# A helical minibinder against holo-[acyl-carrier-protein] synthase

A lone tryptophan stood near one end of the binding site, a surface built mostly of β-strands, on holo-[acyl-carrier-protein] synthase from *Chloroflexus aurantiacus*.

Target sequence: MLYHGVDLVEVARIRHAVVRYGQRFVQRVYTATEQADCLAGSGDVRYEALAARWAAKEACAKALGIGLRGLGALAVADRPRAGFHEIEVVRDNDGRPVLRLSGFAAEQAAALGICALAVSLSHTDELALASVVAWAG

Starting 72-residue minibinder: SDPDEAKDKRQIRRLIRKLEEMIKELYSLFKFALKAAKDKGDDAEVAQVEKNYRDGYSIFKSLIKKLEKLIQ

Each variant was made from the running best binder and ranked against it. All structures were computed, and every outcome came from comparing predicted interfaces rather than from measurement.

## 1. Q11R

Binder Gln11, in helix 1, lay against target Thr124 and hydrogen-bonded to the backbone and side chain of target Asp125. With the starting design as the baseline, Q11R lowered predicted affinity. The variant could not be placed reliably on the target, so contacts offered no explanation.

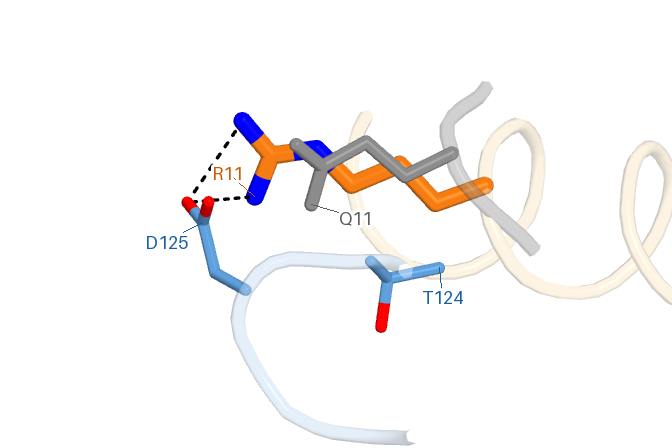
Q11R beside target Thr124 and Asp125, with the old side chain gray, the new one orange and target residues blue. Dashes in these pictures mark polar contacts in a single prediction; the discussion ignores those that don't recur across predictions.

## 2. F32H and E45K

Binder Phe32 rested on target Trp135, and Glu45, in helix 2, on target Met1. With F32H and E45K applied, modelled binding was roughly maintained, and the starting design stayed. His32 still met the tryptophan, suggesting that another ring could serve there, while Lys45 had no steady partner.

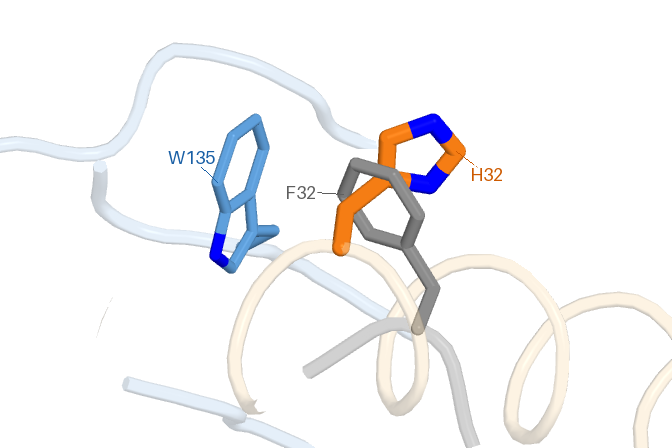
F32H beside target Trp135.

## 3. L19Y

Binder Leu19, in helix 1, touched target Leu129. The predicted interface for L19Y was worse than that of the running best. No dependable pose emerged, leaving crowding by the larger tyrosine as only a conjecture.

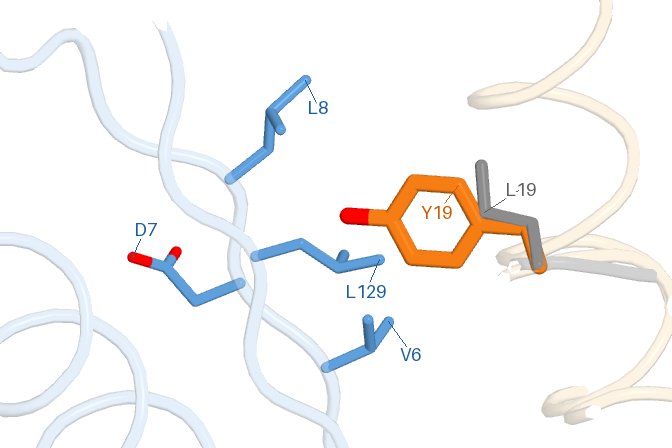
L19Y laid onto the earlier design's pose, with target Val6, Asp7, Leu8 and Leu129.

## 4. E25V

Binder Glu25, in helix 1, had no steady target contact. Under E25V, predicted affinity went up sharply, and the variant became the running best. Val25 only grazed target Ala118 and Val133, while binder Met22 exchanged target Leu129 for Val132 and Val133. Removing a charge beside a nonpolar patch plausibly mattered more than valine's own packing.

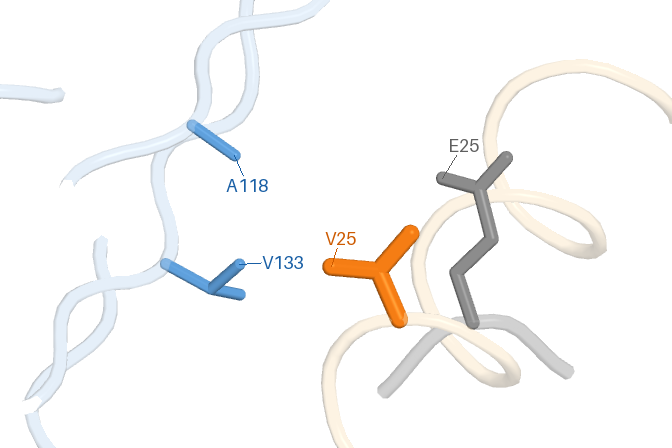
E25V beside target Ala118 and Val133.

## 5. L29A

One turn along, binder Leu29 contacted target Val133, Ala134 and Trp135. Relative to the running best, L29A raised predicted affinity and was carried forward. Ala29 kept only the tryptophan contact, while binder Ala33 reached target Leu2 and binder Glu45 hydrogen-bonded to the backbone of target Met1. The smaller side chain may have let this end of the binder settle closer.

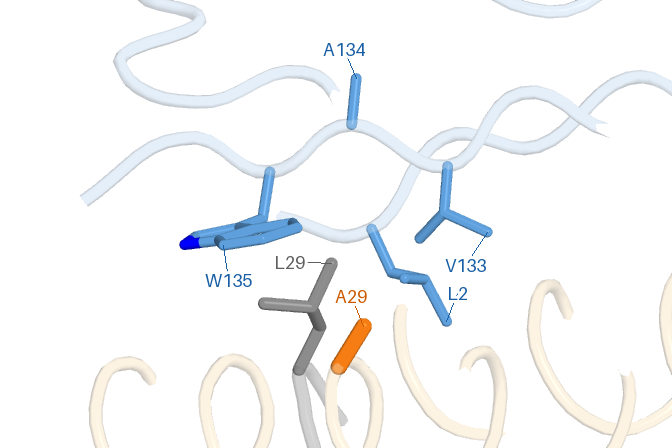
L29A among target Leu2, Val133, Ala134 and Trp135.

## 6. I59S and L63V

In helix 2, binder Ile59 touched target Val6, and Leu63 touched target Val6 and Leu8. With I59S and L63V applied, modelled binding was greatly enhanced, and both were kept. Ser59 merely brushed target Val6, Val63 retained it, and binder Met22 gained target Ala118 and Val119. Less bulk may have reseated the helices, although neither substitution was tested alone.

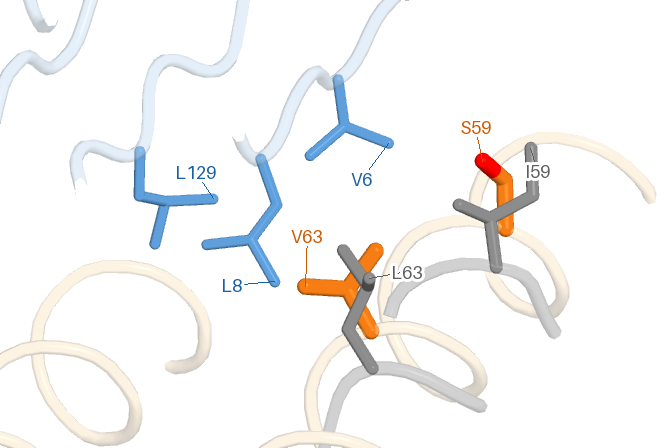
L63V and I59S with target Val6, Leu8 and Leu129.

## 7. V49E and L67M

Binder Val49 and Leu67, far apart on helix 2, met target Met1 and Leu8, respectively. The computed interface for V49E with L67M was far worse than that of the running best. Both contacts persisted, and Glu49 hydrogen-bonded to the backbone of target Met1 and Leu2, but binder Gln11 lost its bonds to target Asp125. Partly burying a carboxylate may have been costly, though Met67 could also have contributed.

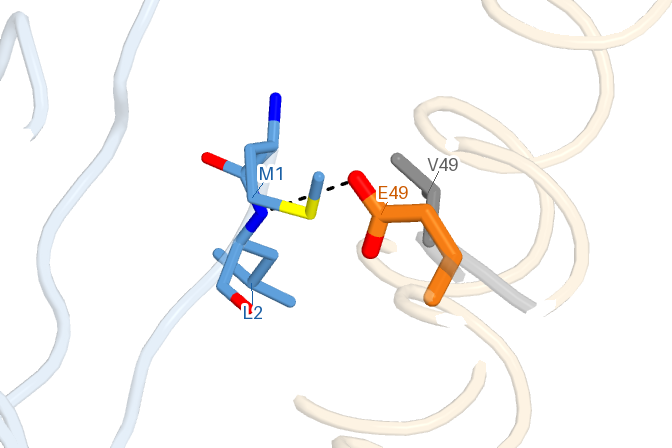
V49E beside target Met1 and Leu2.

## 8. E45F

Binder Glu45 lay against target Met1. Under E45F, predicted affinity went down. Phe45 touched the same methionine, but binder Ala33 and Val49 lost it, suggesting that the ring displaced useful packing.

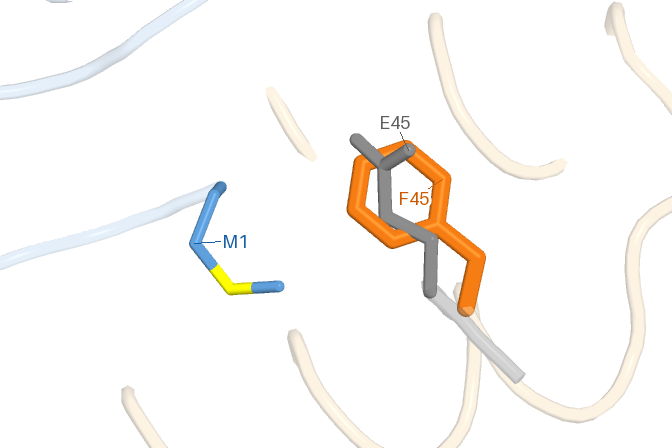
E45F beside target Met1.

## 9. K18H and E45D

Binder Lys18, in helix 1, contacted target Ser122, and Glu45 contacted target Met1. Together, K18H and E45D kept predicted affinity near baseline and were not adopted. His18 preserved the serine contact, while Asp45 scarcely reached the methionine. As in variant 2, packing from position 45 appeared dispensable.

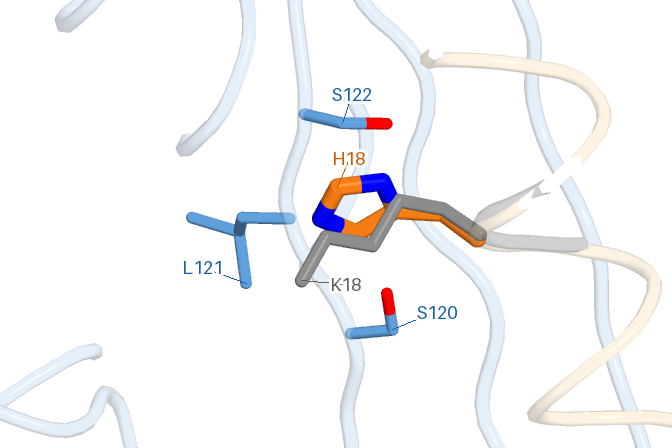
K18H beside target Ser120, Leu121 and Ser122.

## 10. A33F

Binder Ala33, late in helix 1, touched target Met1. With A33F applied, modelled binding was reduced. Phe33 spread over target Met1, Leu2, Trp135 and Ala136, but binder Phe32 lost target Trp135 and Gly137. The new ring apparently gained its contacts at its neighbor's expense.

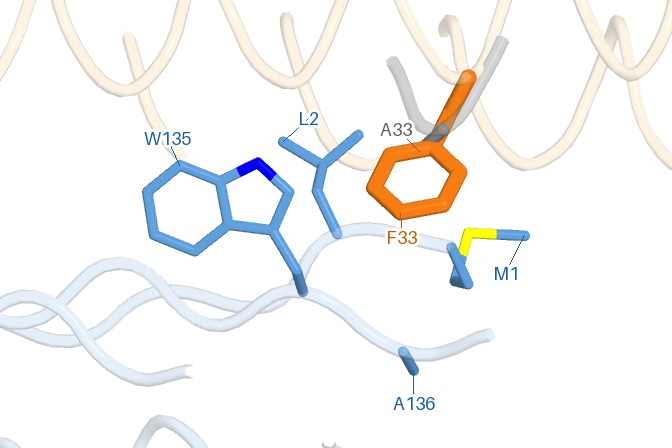
A33F among target Met1, Leu2, Trp135 and Ala136.

## 11. R14A and M22I

In helix 1, binder Arg14 skimmed target His123, while Met22 spanned target Ala118 to Ser120 and Ser131 to Val133. The predicted interface for R14A with M22I was much worse than that of the running best. Ala14 had no steady partner, Ile22 only grazed target Ser120 and Ser131, and binder Gln11 lost its hydrogen bonds. Shorter, β-branched isoleucine probably lacked methionine's reach, but its effect was not isolated.

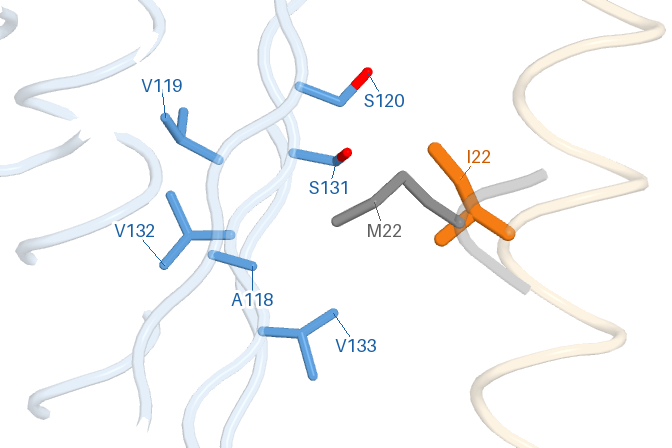
M22I with target Ala118 to Ser120 and Ser131 to Val133.

## 12. D8R and Q11R

Binder Asp8 had no steady contact, while Gln11 touched target Thr124 and hydrogen-bonded to target Asp125. Under D8R and Q11R, predicted affinity held about steady, and the running best stayed. Arg8 just reached target Glu126. Arg11 formed a salt bridge with target Asp125 as binder Lys7 lost its own, perhaps an even trade. Either D8R or the intervening substitutions could have explained the difference from variant 1.

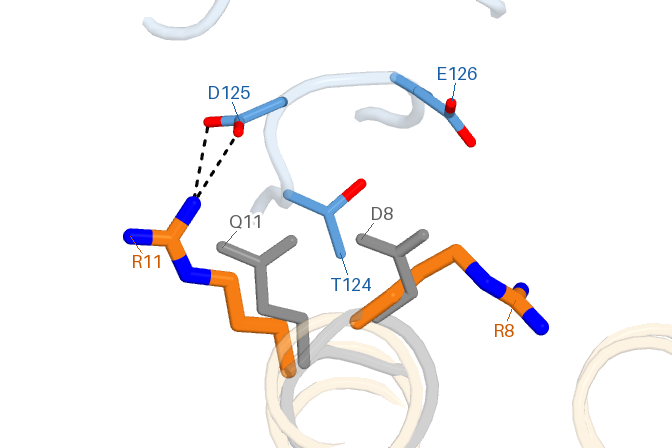
Q11R and D8R beside target Thr124, Asp125 and Glu126.

## 13. G56S

Binder Gly56, in helix 2, hydrogen-bonded through its backbone to target His4. Against the running best, G56S lowered predicted affinity steeply. Ser56 pressed against the histidine in place of that bond, and binder Met22 lost target Ala118 and Val119. The close approach seemed to leave no room for even a small side chain.

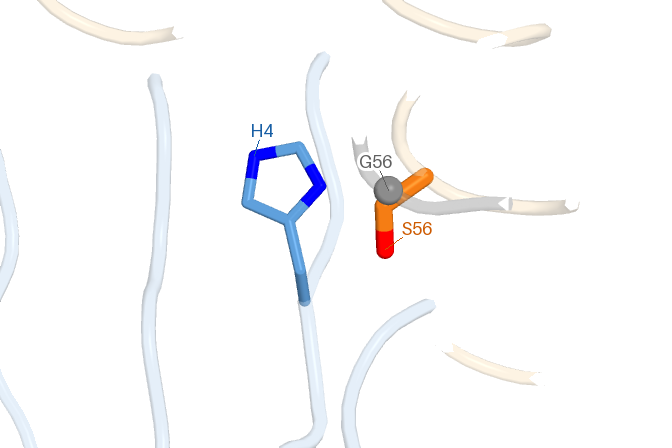
G56S beside target His4.

## 14. I12G and A33I

Binder Ile12, in helix 1, lightly touched target Thr124, and Ala33 met target Met1. With I12G and A33I applied, binding was predicted to weaken. Gly12 remained a marginal contact. Ile33 added target Trp135, which binder Phe32 lost, echoing variant 10. Crowding was a plausible cause, as was glycine's tendency to destabilize helices.

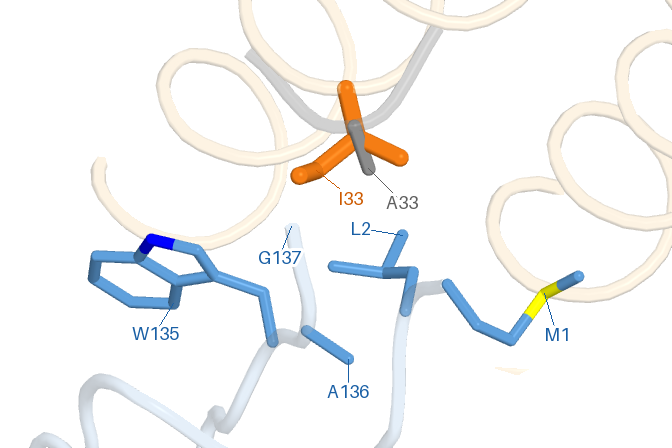
A33I among target Met1, Leu2 and Trp135 to Gly137.

## 15. K18R

Binder Lys18 rested on target Ser122. The modelled interface for K18R was about equal to that of the running best, which was retained. Arg18 added hydrogen bonds to target Ser120 and the backbone of target Leu121, but these may only have replaced bonds to water.

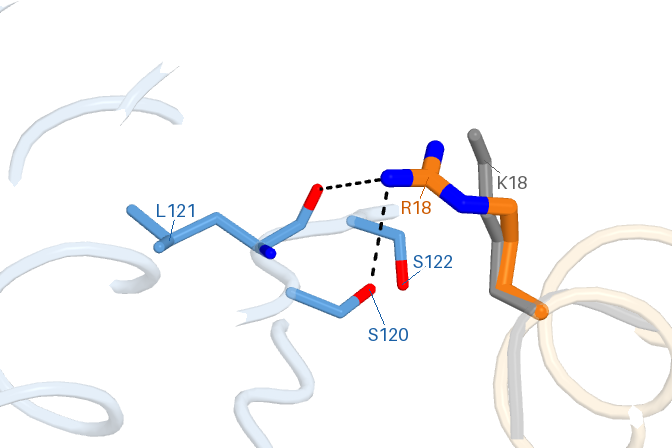
K18R beside target Ser120, Leu121 and Ser122.

## 16. Q11L and F60L

Binder Gln11 engaged target Thr124 and Asp125, while Phe60, in helix 2, covered target His4, Val6, Ser131 and Val133. Under Q11L and F60L, predicted affinity went down. Leu11 kept the threonine contact without the hydrogen bonds, and Leu60 reached only target His4 and Val6. Either loss could have accounted for the decline.

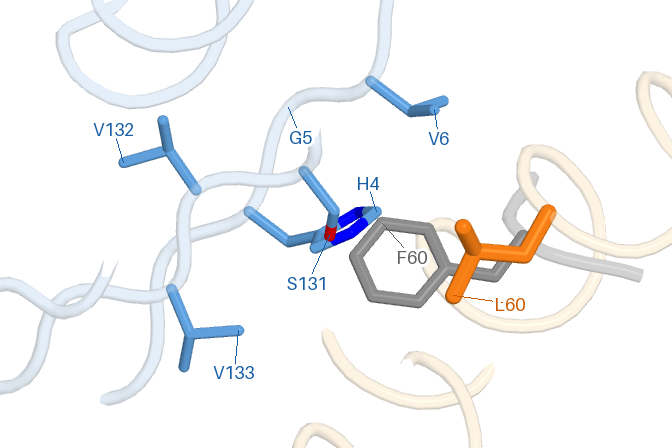
F60L with target His4 to Val6 and Ser131 to Val133.

## The best design and the target's preferences

Variant 6, carrying E25V, L29A, I59S and L63V, was the overall best. It ranked far above the start, and its interface was predicted with confidence.

Final sequence: SDPDEAKDKRQIRRLIRKLEEMIKVLYSAFKFALKAAKDKGDDAEVAQVEKNYRDGYSSFKSVIKKLEKLIQ

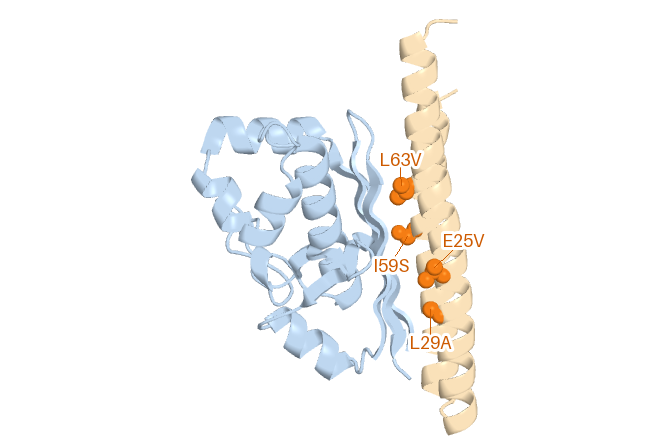
The final complex, with the target pale blue, the binder pale orange and side chains that differ from the start as orange spheres.

The predictions favored a nonpolar center, with flexible Met22 and aromatic Phe60 of the binder spanning the target's strands, supported by leucines at 15, 19 and 26. At one end, binder Lys7 and Gln11 supplied polar partners for target Asp125. At the other, a ring at binder position 32 met target Trp135, and binder Asn52 hydrogen-bonded to the backbone of target Leu2.

Around these contacts, the predictions favored compact binder residues: valine at 25, alanine at 29 and 33, glycine at 56, and Ser59 paired with Val63. Positions 18 and 45 tolerated the polar replacements tried. The models disfavored serine at 56, tyrosine at 19, and phenylalanine at 33 or 45. Paired substitutions also cautioned, less conclusively, against a negative charge at 49 and shorter side chains at 22 or 60.